The target is ribosomal protein uL23 of Sulfolobus acidocaldarius: MIIKEFLATEKAVKLIESQNTLTIIVNRNTTKKDIKNEVEKLFSVKVEKINTLITPKGEKKAYVKLKQEYKASDVAHKLGML

The starting binder is a nanobody: EVQLVESGGGLVQPGGSLRLSCAASGFSLAGNNRIHWVRRAPGKGEELVARIIMANLSTYYADSVKGRFTISADISKNTAYLQMNSLRVEDTAVYYCARYLRIPLPGGGFILEIHWGQGTLVTVSS

Predicted structure:
């Protein structure tokens, strides 16, 4: 399992609702391909794009936008986030 | 130290039943936890099967298992369960228990931090 955390900060929740985007934390060496494959399989969705950055703590934050056919809010519900 | 230990896997014929256990230690299941059952079939990624929100006992099931699987918990034993009935060959997988811990943040919002068990093998075969 490559996903360490799902974020539900005010900004992260806004991204779910307004940009169809999940915010996650993974290990620094995790690739965008790894993230795409994991998210798609775990939630039965398709990913449109992934943007990443390295946090000051050395972890990788990923913004995972789902294709329009899928709702990030539904994934959040499955996780018990919303 | 937080640990999750799955048990109850094994070999079963199609149509049979198994009950998986997820024994928690180092934390109480009560409160801010969500317990997920996730499975990985050979050569495949992970699929979310079921989850329970411990604060209100709200459940979720994947469509592939609805009506056949039941997630539950016994707080007095600090253990979550997955009752699997009417098993099919396609249910063959390693089943993992995962803790999703809700951690509130200063200034509002929260994170879900994830802790995994080691898995238990379920094989459905004649």
């Amino acid at each position: 399992m490559i996903i360490k955390e799902f974020l539900a900060t005010e900004k992260a929740v806004k991204l779910i609702e307004s940009q169809n985007t999940l915010t996650i934390i993974v290990n620094r060496n995790t690739t965008k391909k790894d993230i795409k494959n994991e998210v798609e399989k775990l939630f039965s969705v398709k990913v449109e794009k992934i943007n990443t950055l390295i946090t000051p703590k050395g972890e990788k934050k990923a913004y995972v936008k789902l294709k329009q056919e899928y709702k990030a809010s539904d994934v959040a519900h499955k996780l018990g986030m919303l | 130290e937080v640990q999750l230990v799955e048990s109850g896997g094994g070999l079963v014929q199609p149509g049979g039943s198994l009950r998986l256990s997820c024994a928690a230690s180092g934390f109480s299941l009560a409160g801010n936890n969500r317990i997920h059952w996730v499975r990985r079939a050979p050569g495949k990624g992970e699929e979310l099967v079921a989850r329970i929100i411990m604060a209100n006992l709200s459940t979720y099931y994947a469509d592939s298992v609805k009506g056949r699987f039941t997630i539950s918990a016994d707080i007095s034993k600090n253990t979550a369960y997955l009752q699997m009935n009417s098993l099919r060959v396609e249910d063959t997988a390693v089943y993992y228990c995962a803790r999703y811990l809700r951690i509130p943040l200063p200034g509002g919002g929260f994170i879900l931090e994830i802790h995994w068990g080691q898995g238990t093998l379920v094989t459905v075969s004649s």

The site has two parts. The binder's CDR3 runs along target strand K4 to A8, pairing backbone to backbone through F110, L112 and I114. Its framework, CDR1 and CDR2 meet target helix residues L42, F43 and H77 to L79, and the adjoining G80.

Numbering is sequential along each chain, not by an antibody scheme, and residues belong to the binder unless marked as the target's. All structures, and all gains or losses in binding, are computed rather than measured. Each mutant is made from the baseline, the best design so far.

## Mutant 1

Do R34F, F110M and L112F bring about stronger binding than the starting design's?

Prediction: No, binding roughly matches it, and the baseline stays.

M110 gives up packing against target A8 and M81, but F112 now touches both, possibly compensating. Both positions keep their backbone pairing. F34 still rests on target G80, without arginine's hydrogen bond.

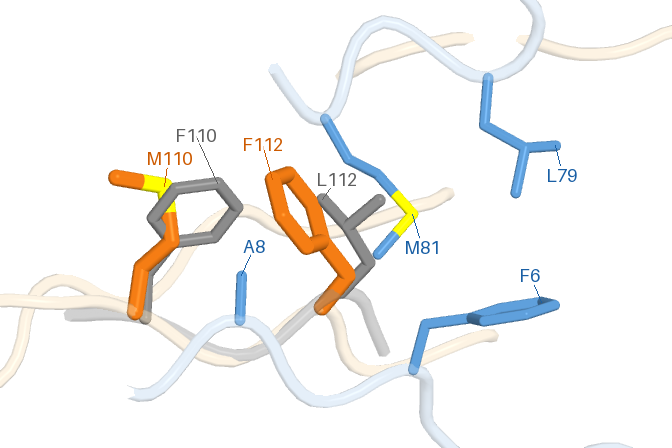
L112F and F110M near target F6, A8, L79 and M81, with old side chains gray, new ones orange and target residues blue. Here and below, any dashes link polar atoms that lie close in one sampled model; the discussion ignores those that don't recur across predictions.

## Mutant 2

What would you expect A30S, E113S and I114V to do to binding?

Prediction: Probably nothing, so none is kept.

S113 removes a negative charge near target E5, while the shorter V114 loses target I3 but holds K4 and F6. A small gain and loss may cancel. Position 30 makes no lasting contact.

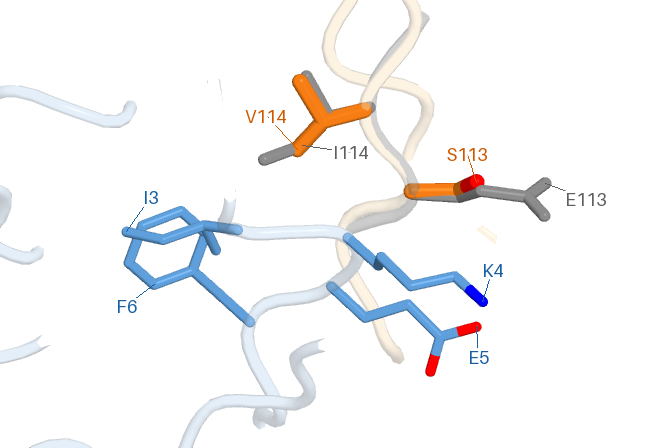
I114V and E113S beside target I3 to F6.

## Mutant 3

What do R51W, F110N and I111Y do to the strength of the complex?

Prediction: They weaken it greatly and are dropped.

R51 hydrogen-bonds to the backbone of target H77 and K78, F110 covers target A8 and M81, and I111 touches target L7. Disturbing both parts of the site may be too much, but the mutant cannot be placed reliably, so its contacts are unknown.

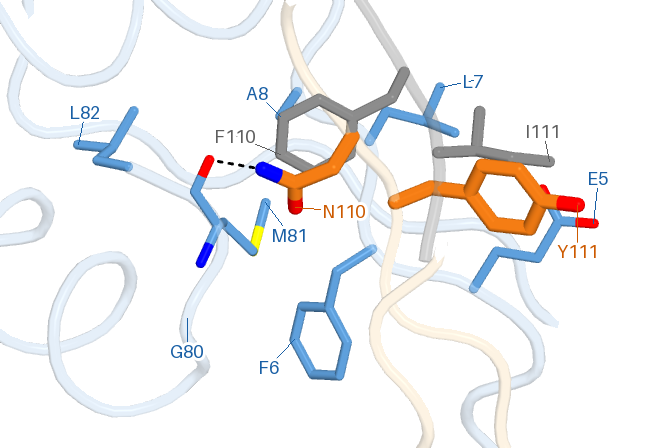
F110N and I111Y with target E5 to A8 and G80 to L82.

## Mutant 4

Do Y100L, L112K and I114W weaken binding?

Prediction: Yes, severely, and the baseline stands.

The original side chains lie against a largely nonpolar surface, including target I3, F6, L79 and M81. Lysine's charge or tryptophan's bulk could be hard to accommodate there, though no dependable pose emerges to show it.

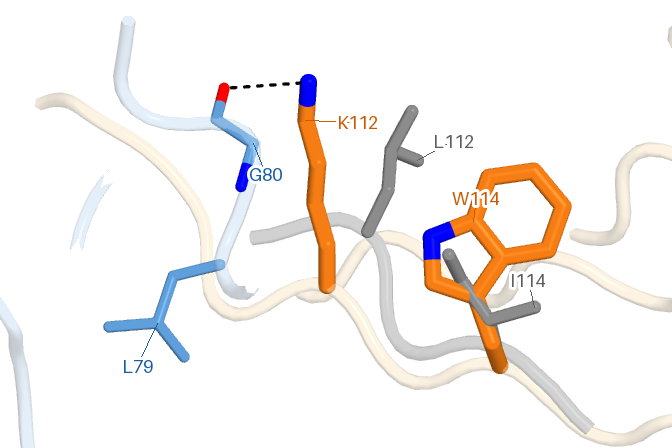
L112K and I114W with target L79 and G80, the old binder overlaid on the new pose.

## Mutant 5

Is the mutant with R34Y, R51L and I111K predicted to be the better binder?

Prediction: No, it is predicted worse and is set aside.

K111 forms a salt bridge with target E5, but L51 loses arginine's hydrogen bonds and meets target L42 instead. The binder shifts: Y34 moves from target G80 to K78 and L79, H36 leaves target L79, and V38 leaves target L42. The new charge pair apparently cannot offset this rearrangement.

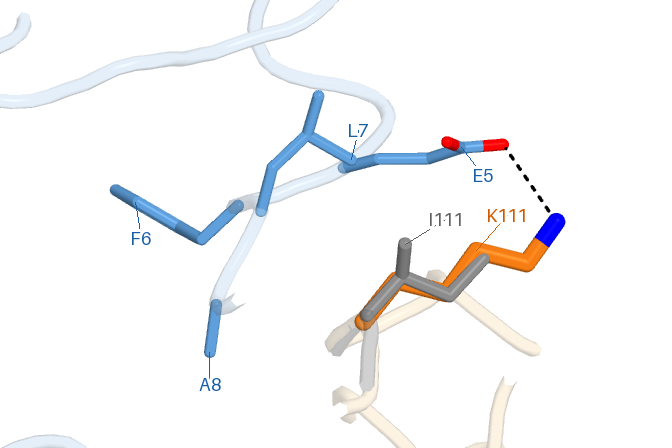
I111K beside target E5 to A8.

## Mutant 6

Would the mutant with I53T, F110Y and I111S outcompete the baseline for the target?

Prediction: No, it would plausibly lose by a wide margin, and it is discarded.

Y110 adds a hydrogen bond to the backbone of target M81, and S111 one to target E5. However, T53 loses target G80, and H36 and V38 again leave target L79 and L42. The lost packing seems to outweigh the added polar contacts.

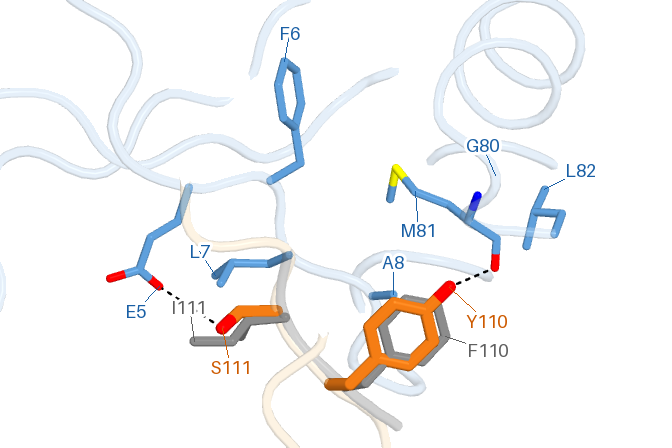
F110Y and I111S with target E5 to A8 and G80 to L82.

## Mutant 7

Do F110Y, I111P and E113Q bring about stronger binding than the baseline's?

Prediction: No, binding weakens sharply, and nothing carries forward.

Position 111 sits between two residues that pair with the target strand. Proline restricts the backbone and lacks an amide hydrogen, so it may distort that pairing. With no trustworthy pose, this remains an inference.

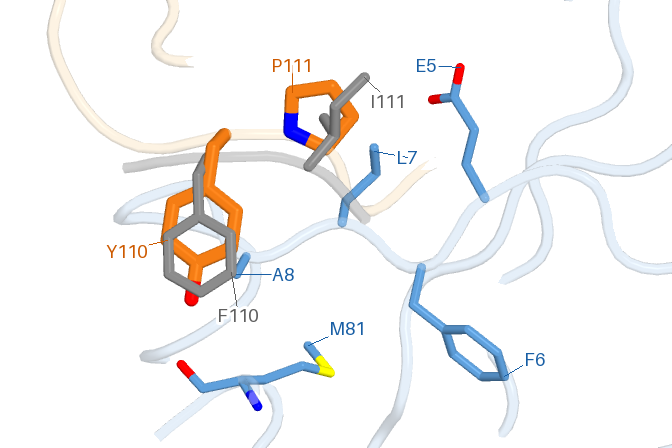
F110Y and I111P near target E5 to A8 and M81.

## Mutant 8

What would you expect S28T, L57G and F110Y to do to binding, if anything?

Prediction: Probably strengthen it slightly. This becomes the baseline.

Y110 retains the ring's packing on target A8 and M81 and adds a hydrogen bond to the M81 backbone, presumably through its hydroxyl. R51 also gains contact with target G80. Positions 28 and 57 have no steady partners, though indirect effects cannot be excluded.

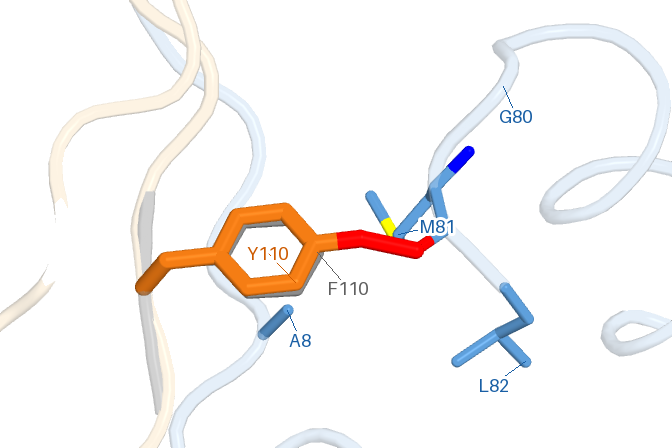
F110Y among target A8, G80, M81 and L82.

## Mutant 9

What do L29F, I111S and E113Q do to the strength of the complex?

Prediction: Nothing notable, so the baseline holds.

S111 trades packing on target E5 and L7 for a hydrogen bond to E5. Q113 meets that glutamate without a like charge, and position 29 stays off the interface. Since Y110 and S111 are tolerated together here, I53T becomes the likeliest culprit in mutant 6.

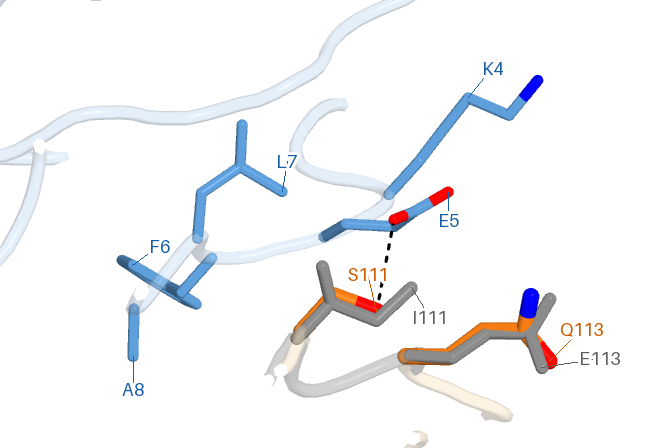
I111S and E113Q along target K4 to A8.

## Mutant 10

Do Y110F, I111A and I114V weaken binding?

Prediction: No, binding looks unaffected, and the baseline is retained.

F110 loses the hydrogen bond to target M81, A111 only grazes the strand, and V114 releases target I3. Backbone pairing survives and L112 gains target L79, which may explain why the trimming costs so little.

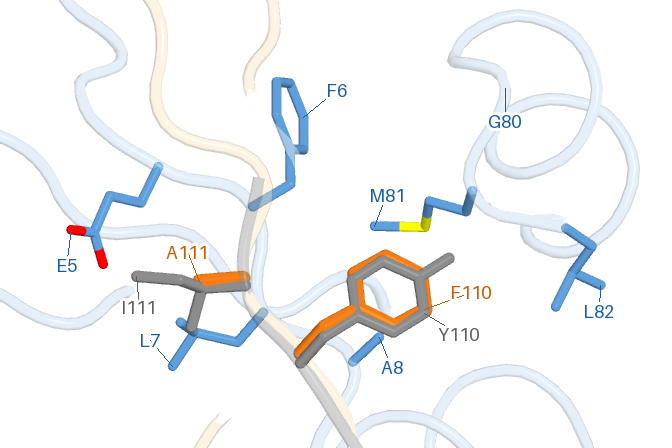
Y110F and I111A with target E5 to A8 and G80 to L82.

## Mutant 11

Is the mutant with R34Q, Y100G and Y110W predicted to bind better?

Prediction: No, it is comparable and is not adopted.

Q34 bonds to the backbone of target L79 instead of G80, and W110 still covers target A8 and M81. G100 gives up target F6 and L79 at surprisingly little overall cost, perhaps because L112 now reaches target F6.

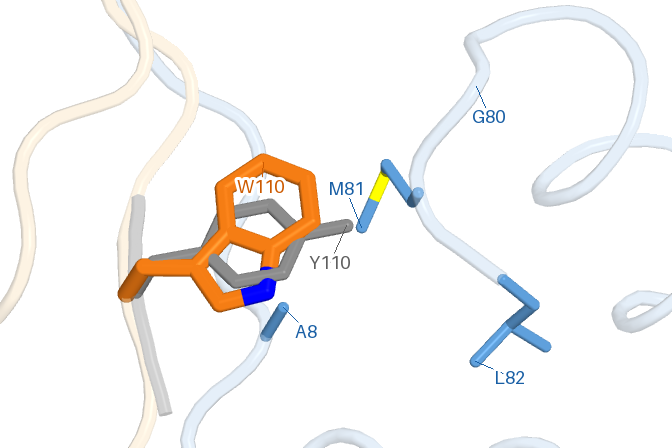
Y110W among target A8, G80, M81 and L82.

## Mutant 12

Would the mutant with R34I, I111T and E113Q outcompete the baseline?

Prediction: Plausibly not; they look evenly matched, and the baseline remains.

I34 touches target G80 without a hydrogen bond, but R102 supplies one. T111 exchanges packing for hydrogen bonds to target E5 and the F6 backbone, and Q113 rests against target E5. These trades appear to balance.

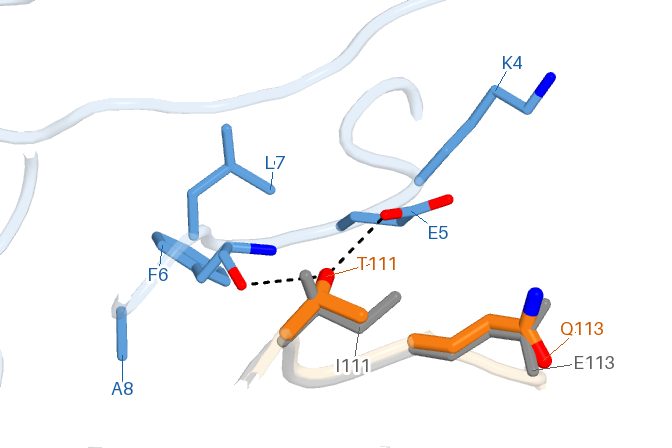
I111T and E113Q along target K4 to A8.

## Mutant 13

Do I111L, L112V and I114M bring about stronger binding?

Prediction: No, binding weakens greatly, and all three are dropped.

The original residues line the target strand, with L112 also reaching target M81. The replacements remain hydrophobic, so length and branching may matter here. The mutant has no reliable placement, leaving the cause unresolved.

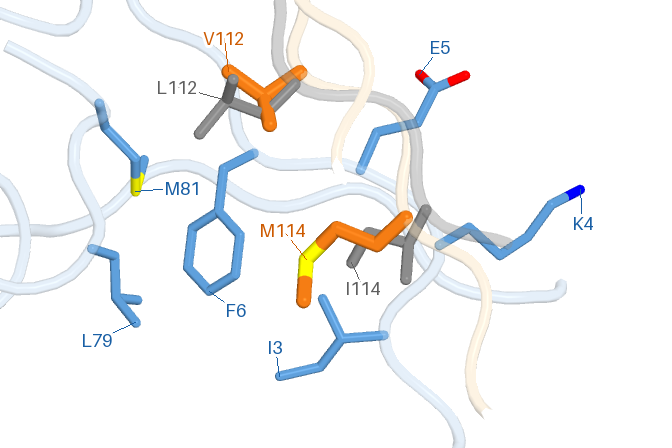
L112V and I114M near target I3 to F6, L79 and M81.

## Mutant 14

How would you expect N33D, M54L and E113Q to affect binding?

Prediction: They probably strengthen it, and all three join the baseline.

Q113 lies against target E5, replacing a likely repulsion with a neutral contact. Yet the same substitution brings no net gain in mutants 9 and 12. Positions 33 and 54 make no persistent contact before or after, so the contacts explain the improvement only partly.

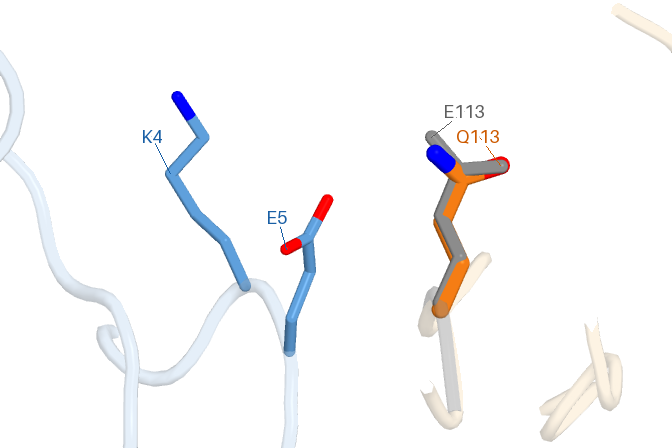
E113Q beside target K4 and E5.

## Mutant 15

What do I53S, Y100L and L112K do to the strength of the complex?

Prediction: They weaken it severely and are not kept.

The replaced side chains contact target G80, F6, L79 and M81, and no credible new pose emerges. Y100L and L112K also occur in mutant 4. Because position 100 tolerates glycine in mutant 11, a charge at 112 is the stronger suspect, though it is never tested alone.

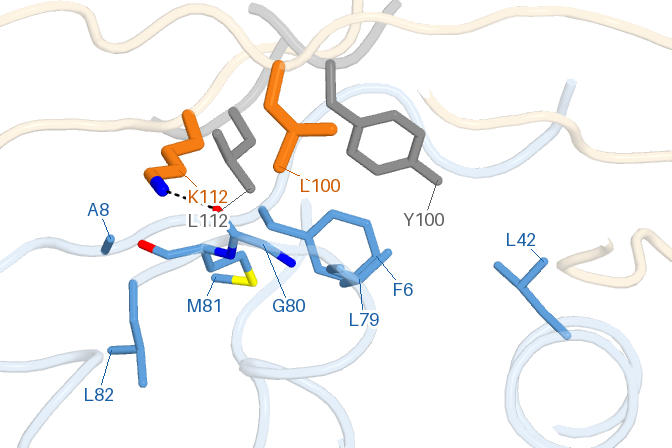
L112K and Y100L with target F6, A8, L42 and L79 to L82.

## Mutant 16

Do I53V, R102K and P104G weaken binding?

Prediction: No, they strengthen it slightly and are carried forward.

V53 stays nonpolar but only brushes target G80, where isoleucine packs against it. Positions 102 and 104 in CDR3 have no steady target contact in either form. The contacts do not explain this gain.

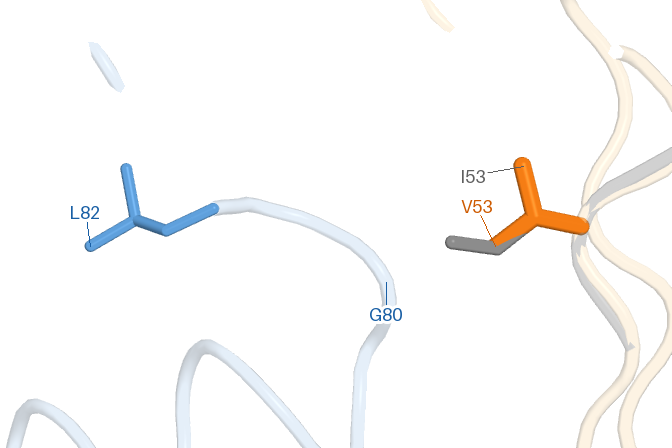
I53V near target G80 and L82.

## The resulting design

The best design overall is mutant 16: EVQLVESGGGLVQPGGSLRLSCAASGFTLAGNDRIHWVRRAPGKGEELVARIVLANGSTYYADSVKGRFTISADISKNTAYLQMNSLRVEDTAVYYCARYLKIGLPGGGYILQIHWGQGTLVTVSS

It carries S28T, N33D, I53V, M54L, L57G, R102K, P104G, F110Y and E113Q. Its interface is modelled with confidence, and it is predicted to bind far better than the starting design.

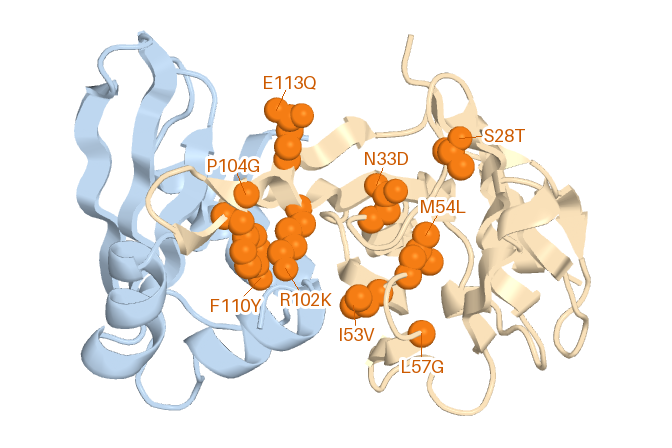
The final complex, with the target pale blue, the binder pale orange and side chains that differ from the start as orange spheres.

The predictions favor a CDR3 whose positions 110, 112 and 114 pair with the backbone of target A8, F6 and K4. Suitable side chains are largely nonpolar: an aromatic such as tyrosine at 110, leucine or possibly phenylalanine at 112, and isoleucine or valine at 114. Neutral glutamine suits 113, beside target E5, while 34 and 111 accept varied side chains.

Against the target helices, the predictions favor keeping H36 on target L79, V38 and L48 on target L42, and R51 bonded to the backbone of target H77 and K78, with isoleucine or valine at 53.

They argue against lysine at 112, proline at 111, small polar residues at 53, replacing R51, and reshaping 111, 112 and 114 together, although each warning rests on combined substitutions. A new hydrogen bond or salt bridge is not expected to pay for dislodging the binder from the helices.